# Reading the interface between a minibinder and dihydrofolate reductase

The starting design is an 87-residue minibinder that rests its first and third helices against a bacterial dihydrofolate reductase. Every structure here is a computed model, and every outcome is a prediction drawn from such models, with nothing measured.

Target sequence: MIQDQLFLVYARAANGTIGKDGGLPWHIPADLKHFKEVTMGKPMIMGRKTFESFPAPLPGRRHIVLSRDSDWQAEGAEHVMSVPEALAAAGGEETAIIGGADVFMLFEPQAKRIELTQIHADYDGDTFMDAPDPERWTEVAREDHQASGDPPAFSFITYERRS

Starting binder sequence: MSIRELVDEGRKLLKEVIKKIPKDVTLEEVKEIFFKAREEFVEKIKRLIGEEEFEKKRKKLLEIFKQMFGNMLVFKGLPTPSVKELN

Co-folded model of the target and the binder:
């Protein structure tokens, strides 16, 4: 039951980059708006770096921050130190896993859905994620966006875990 | 200092700047706020690493700074200039 309610949400460049220097190496407002739409009203599980990259805690969403540092705390964050503790904090609600890479790897085995933004251009970065493995994930929805000046082309793709 | 540490200084500065932007800000006011923040960032980095080292890293640091500002504006639901308007 609890696994049916976990989903990953991330954006990746064509070369697999998901981050650089603690943030996004791109500016794609449509993707940030999509992220808001997908996560609004839901608990978000994330690492410290992801939490600290936001200008402030994001409105309307709980921030469950996974860190093994027992002394870490921050305003607006619910600190947890393990996967079981994070899931207990989420309370069986539909829950977004929002990164970084280590957090995605920890929760991917239990997630039933991925909301991927595939950016159709390379970006130089220091943090990477593969596309969803087609042996474990099936594309079930897709929305393509053509390049528009600065932002390259990108696609919103929904995957569901294969049965 | 590494690029990552300099970017972290920019992030700290921008968080304080964004915090003070009123909800009814205009697009032109946002641009003015950005350019003032960029001047502050440049002065801060020059103090930290000196002018010679700053000039070597200028293009990369300012591009990252611009991207961070734009993304933070979108996260806050504020008017967001195009990348070209912040050059």
């Amino acid at each position: 039951m609890i696994q049916d309610q976990l989903f990953l949400v991330y954006a990746r460049a064509a070369n697999g980059t998901i981050g650089k220097d603690g943030g996004l190496p791109w500016h794609i407002p449509a993707d940030l708006k999509h992220f808001k739409e997908v996560t609004m009203g839901k608990p978000m599980i994330m690492g410290r770096k992801t939490f600290e990259s936001f200008p402030a805690p994001l409105p309307g969403r709980r921030h469950i921050v996974l860190s093994r540092d027992s002394d870490w705390q921050a305003e607006g964050a619910e600190h947890v130190m393990s996967v079981p503790e994070a899931l207990a904090a989420a309370g069986g609600e539909e829950t977004a896993i929002i990164g970084g890479a280590d957090v995605f790897m920890l929760f991917e085995p239990q997630a039933k859905r991925i909301e991927l933004t595939q950016i159709h251009a390379d970006y130089d970065g220091d943090t990477f994620m593969d596309a969803p493995d087609p042996e474990r994930w099936t594309e079930v929805a897709r929305e393509d966006h053509q390049a528009s000046g600065d932002p390259p082309a990108f696609s919103f793709i929904t995957y569901e875990r294969r049965s | 200092m590494s690029i990552r540490e300099l970017v972290d200084e920019g992030r700290k500065l921008l968080k304080e700047v964004i915090k003070k932007i009123p909800k009814d800000v205009t697009l032109e006011e946002v641009k003015e706020i950005f350019f003032k923040a960029r001047e502050e960032f440049v002065e801060k980095i020059k103090r930290l690493i000196g002018e010679e080292e700053f000039e070597k890293k200028r293009k990369k640091l300012l591009e990252i700074f611009k991207q961070m500002f734009g993304n933070m504006l979108v996260f806050k639901g504020l008017p967001t200039p195009s990348v070209k308007e912040l050059n």

The binder's helix 1 runs from target Asp21 and Gly22 to the stretch between Glu52 and Pro55. Its helix 3 follows the target loop around Pro25 and His27 and meets a hydrophobic patch that includes Leu32 and Phe54.

## Along helix 3

Binder Val74 rests against target Pro29 and Leu32. What happens when Val74Ser puts a small polar side chain there?

Result: A predicted loss, so the starting design remains the current lead. Ser74 keeps Leu32 and hydrogen bonds to target His27, but lets go of Pro29. His27 gains other binder contacts while losing its hydrogen bond to binder Asn71. The new arrangement apparently cannot repay that bond and the lost nonpolar contact.

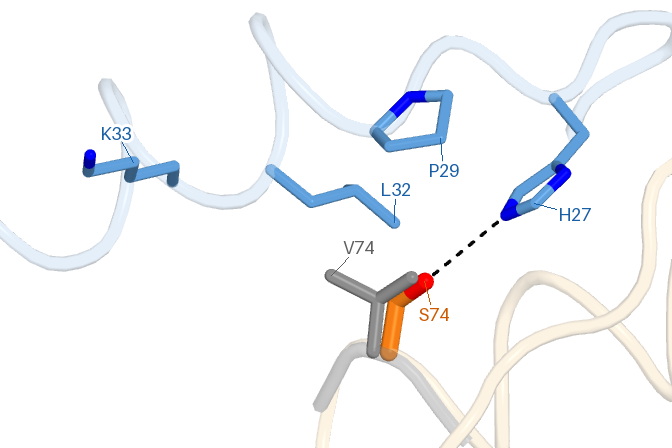
Val74Ser, with the old side chain in gray, the new one in orange, and target His27, Pro29, Leu32 and Lys33 in blue. Dashes in these pictures mark polar contacts in a single prediction; the text counts only contacts that most of the models share.

Binder Lys60 sits close to another positive side chain, target Lys20. How does Lys60His fare?

Result: The replacement is predicted to be helpful, and this mutant becomes the current lead. His60 lies against Lys20 and hydrogen bonds to target Asp21, which binder Ile64 now also touches. A mostly neutral histidine probably eases the repulsion while offering a polar partner.

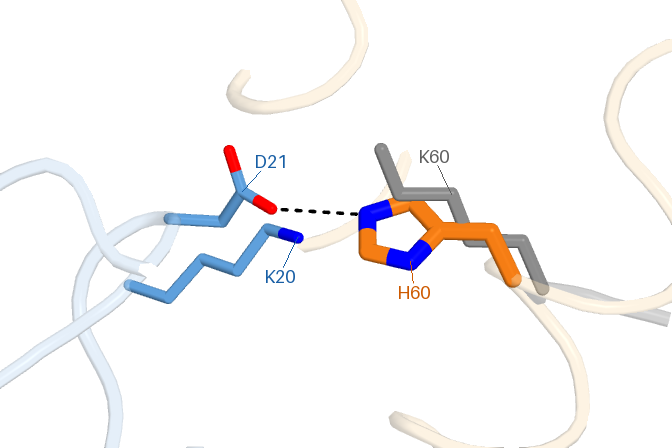
Lys60His beside target Lys20 and Asp21.

Binder Gly70 only grazes target His27. What does adding a side chain through Gly70Ser do?

Result: It brings a large predicted loss, and the binder can no longer be placed reliably. There may be too little room here for serine, though no contacts are available to confirm it.

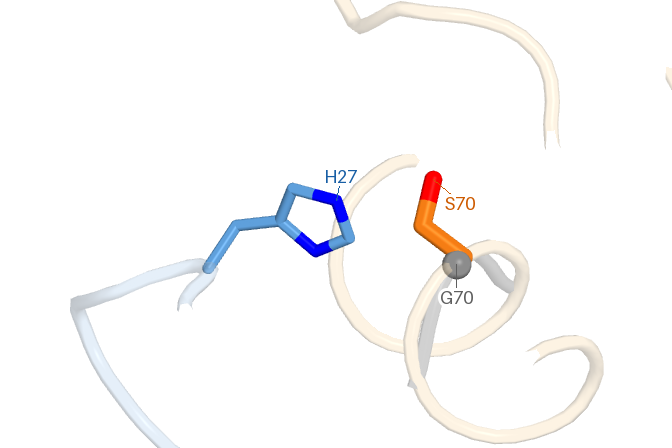
Gly70Ser near target His27.

## Along helix 1

Binder Lys15 hydrogen bonds to the target backbone at Glu52 and Phe54 and leans on Pro55. How does Lys15Leu compare?

Result: Leucine is predicted to be very harmful, leaving the binder's position uncertain. Its side chain cannot donate hydrogen bonds, so it likely leaves polar backbone groups facing bare hydrocarbon.

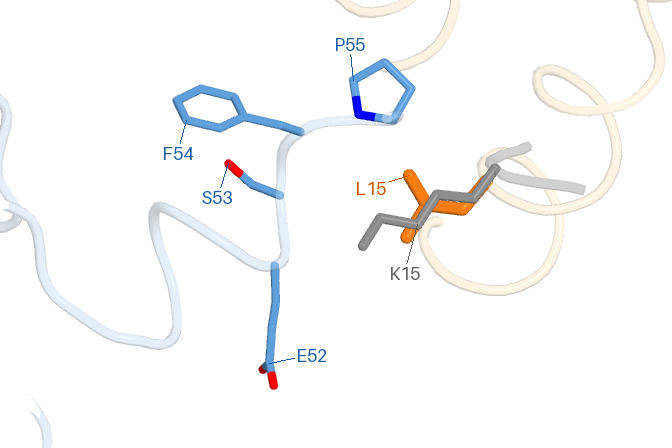
Lys15Leu with target Glu52, Ser53, Phe54 and Pro55.

In the current lead, binder Arg4 touches target Asp21 and the similarly charged Lys49. What follows from the shorter, neutral side chain of Arg4Asn?

Result: The mutant shows a predicted loss. Asn4 only brushes target Asp21 and Asp126. Binder Ile64 loses Asp21, although binder Val83 picks up target Asp150. Asparagine seems to give up contact without making a firm interaction of its own.

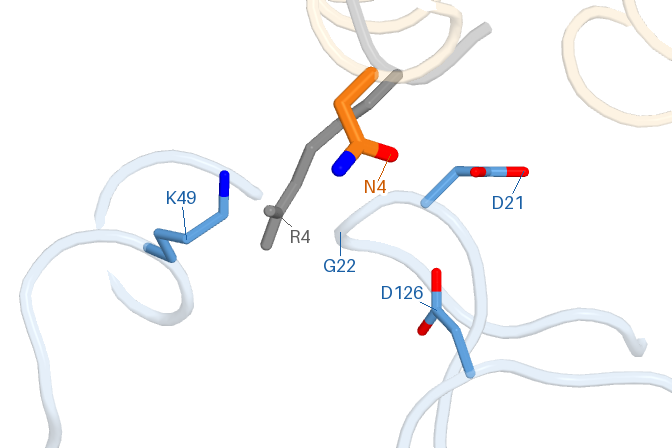
Arg4Asn among target Asp21, Gly22, Lys49 and Asp126.

Binder Ile18 makes only faint contact with target Pro55. Does trimming one carbon with Ile18Val matter?

Result: Yes, it is predicted to be harmful. Val18 touches Pro55 just as faintly, so the contacts do not explain the difference.

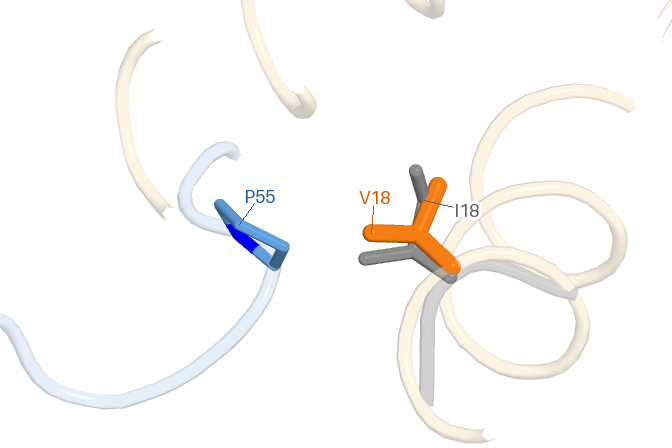
Ile18Val next to target Pro55.

Binder Arg11 hydrogen bonds to the backbone of target Asp21 and Gly22. What comes of reversing its charge with Arg11Glu?

Result: A large predicted loss, with no dependable model of the complex. Glutamate cannot donate to backbone carbonyls as arginine can, and Asp21 may also repel it.

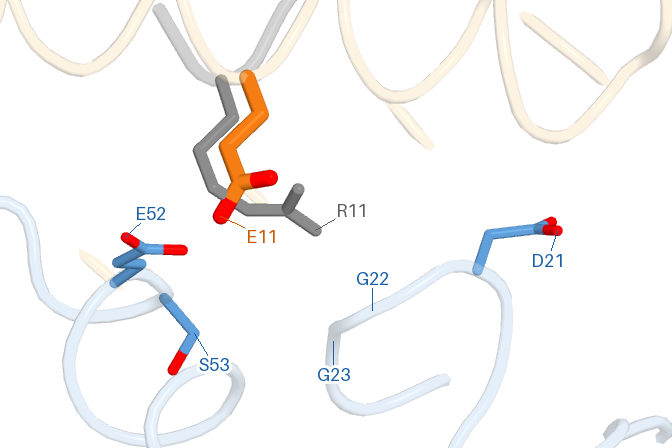
Arg11Glu with target Asp21, Gly22, Gly23, Glu52 and Ser53.

## Around target His27

Thr80, in a binder loop, lies just within reach of target His27. What is the effect of a bigger, nonpolar side chain, as in Thr80Leu?

Result: The predicted loss is large, and the binder finds no convincing placement. So light a contact does not account for this, though the loop may depend on threonine's size or hydroxyl.

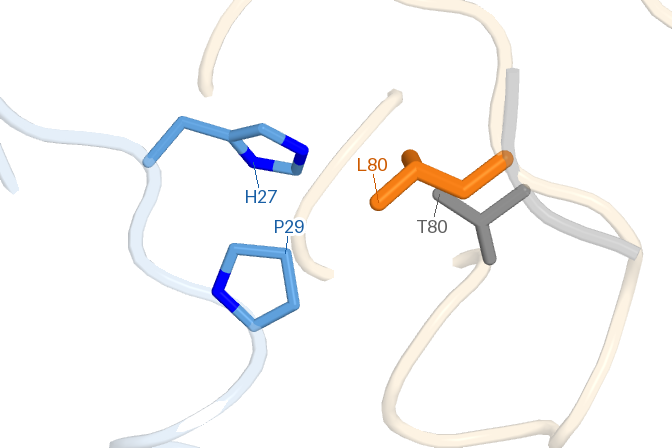
Thr80Leu near target His27 and Pro29.

Binder Asn71 hydrogen bonds to target His27 and the backbone of Trp26, and also touches Leu32. How does Asn71Ser, a swap of one polar residue for another, turn out?

Result: Serine is predicted to be very harmful, and how this mutant would sit is unclear. Asparagine's amide can donate and accept hydrogen bonds through separate atoms, a span that serine's short hydroxyl probably cannot cover.

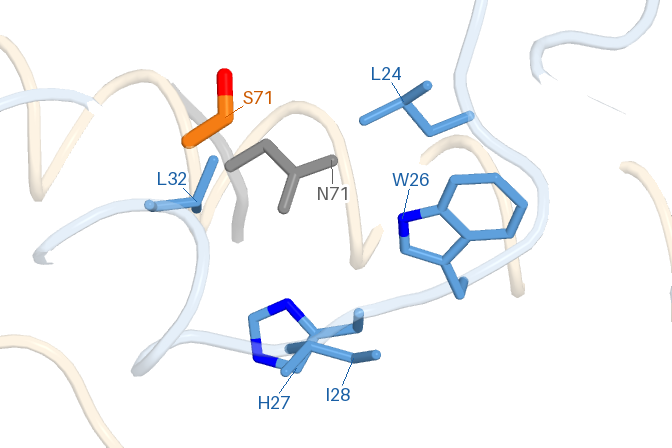
Asn71Ser among target Leu24, Trp26, His27, Ile28 and Leu32.

Val83, another binder loop residue, skims target His27. What does Val83Met change?

Result: It gives a predicted gain, and Met83 joins His60 in the current lead. Methionine settles against His27, plausibly because its longer, flexible chain reaches the ring more fully. Elsewhere, binder Arg4 gains a hydrogen bond to the backbone of target Asp21.

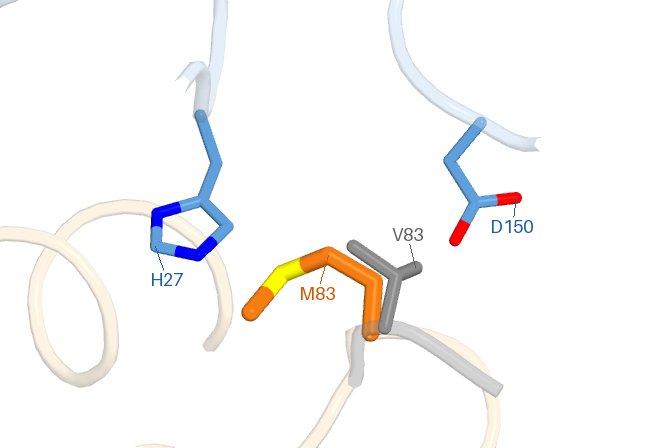
Val83Met with target His27 and Asp150.

Binder Gln67 hydrogen bonds to the backbone of target Pro25 and lies against both Pro25 and Trp26. Where does the nonpolar replacement Gln67Ile leave the design?

Result: Isoleucine is predicted to be helpful and is carried into the current lead. The hydrogen bond goes, while contact with both rings remains. A hydrophobic side chain likely suits these rings well enough to outweigh the missing bond.

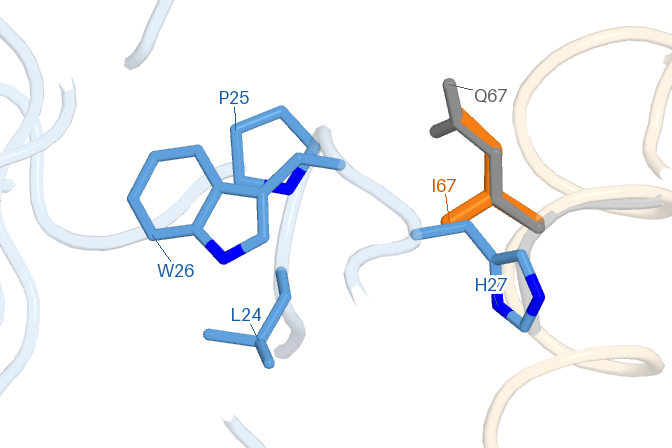
Gln67Ile beside target Leu24, Pro25, Trp26 and His27.

## Helix 1 beside target Lys49 and Glu52

Binder Arg4 now rests on target Asp21, with Lys49 still nearby. Does Arg4Lys, which keeps the charge but changes the shape, make a difference?

Result: It is predicted to be harmless, with no clear benefit, so the current lead stands. Lys4 keeps both the Asp21 contact and the nearness to Lys49, which fits the similar outcome.

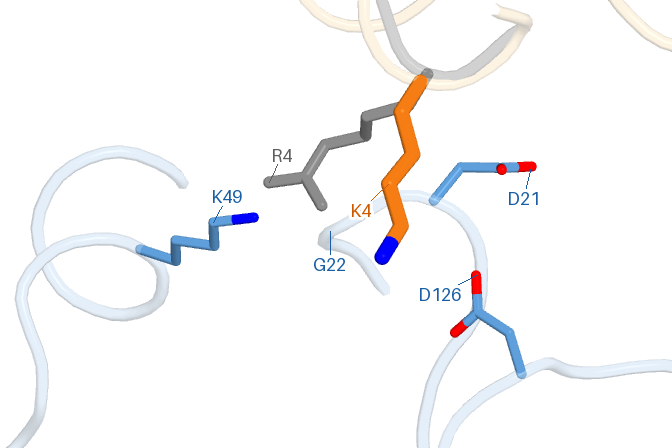
Arg4Lys with target Asp21, Gly22, Lys49 and Asp126.

What if Arg4Leu removes the charge from that same spot between target Asp21 and Lys49?

Result: Predicted binding is about the same, and arginine stays. Leu4 still meets Asp21 and cannot repel Lys49, suggesting that the repulsion costs little overall.

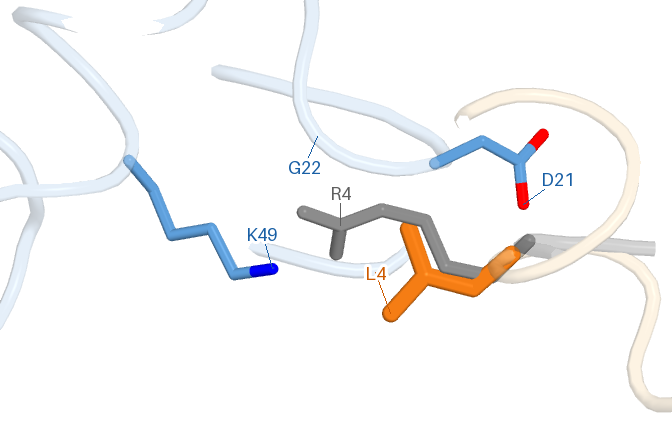
Arg4Leu near target Asp21, Gly22 and Lys49.

And what if Arg4Glu places a negative charge beside those target residues?

Result: Again there is no clear predicted change, and the current lead is kept. Glu4 forms a salt bridge with target Lys49 but no longer rests on Asp21, so the two effects may cancel.

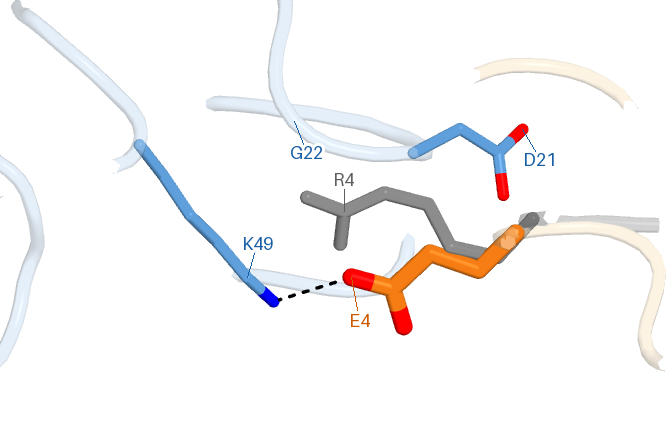
Arg4Glu near target Asp21, Gly22 and Lys49.

In the current lead, binder Lys15 hydrogen bonds to the backbone of target Glu52 and touches Pro55. How does the shorter polar side chain of Lys15Asn perform?

Result: A predicted loss, so lysine stays. Asn15 keeps Pro55 but lacks the hydrogen bond. Binder Phe75 also loses target Phe35 and Pro55, and binder Lys76 loses Pro55. Lysine's long reach to the backbone may help seat helix 3 as well.

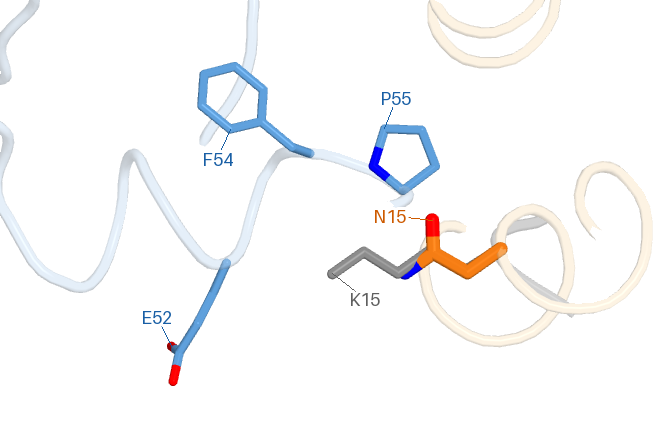
Lys15Asn with target Glu52, Phe54 and Pro55.

## The whole interface

The best design of the series is Lys60His + Gln67Ile + Val83Met, a large predicted gain over the start, with a confidently modelled interface.

Final binder sequence: MSIRELVDEGRKLLKEVIKKIPKDVTLEEVKEIFFKAREEFVEKIKRLIGEEEFEKKRKHLLEIFKIMFGNMLVFKGLPTPSMKELN

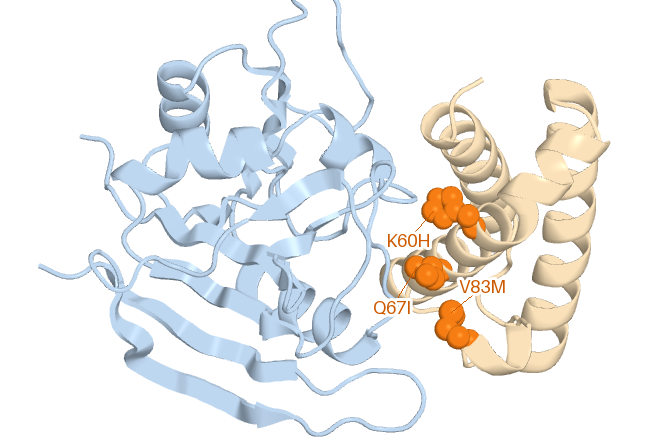
The final complex, with the target in pale blue, the binder in pale orange, and the side chains that differ from the start as orange spheres.

So what does this target want from a binder? On helix 1, the predictions favor long hydrogen bond donors, Arg11 and Lys15, that reach the target backbone. On helix 3, they favor the amide of Asn71 at target Trp26 and His27, and histidine over lysine at position 60, beside target Lys20 and Asp21.

They also favor nonpolar side chains in particular places: Ile67 on target Pro25 and Trp26, Val74 on target Pro29 and Leu32, and Met83 on target His27. Binder Phe75 fills the hydrophobic patch in the models, although no mutant tests it.

Binder position 4 is more permissive, with arginine, lysine, leucine and glutamate faring alike, though asparagine is a predicted loss in an earlier lead. The predictions argue against removing the hydrogen bonds of binder positions 11, 15 and 71, and against serine at 70 or 74, valine at 18 and leucine at 80.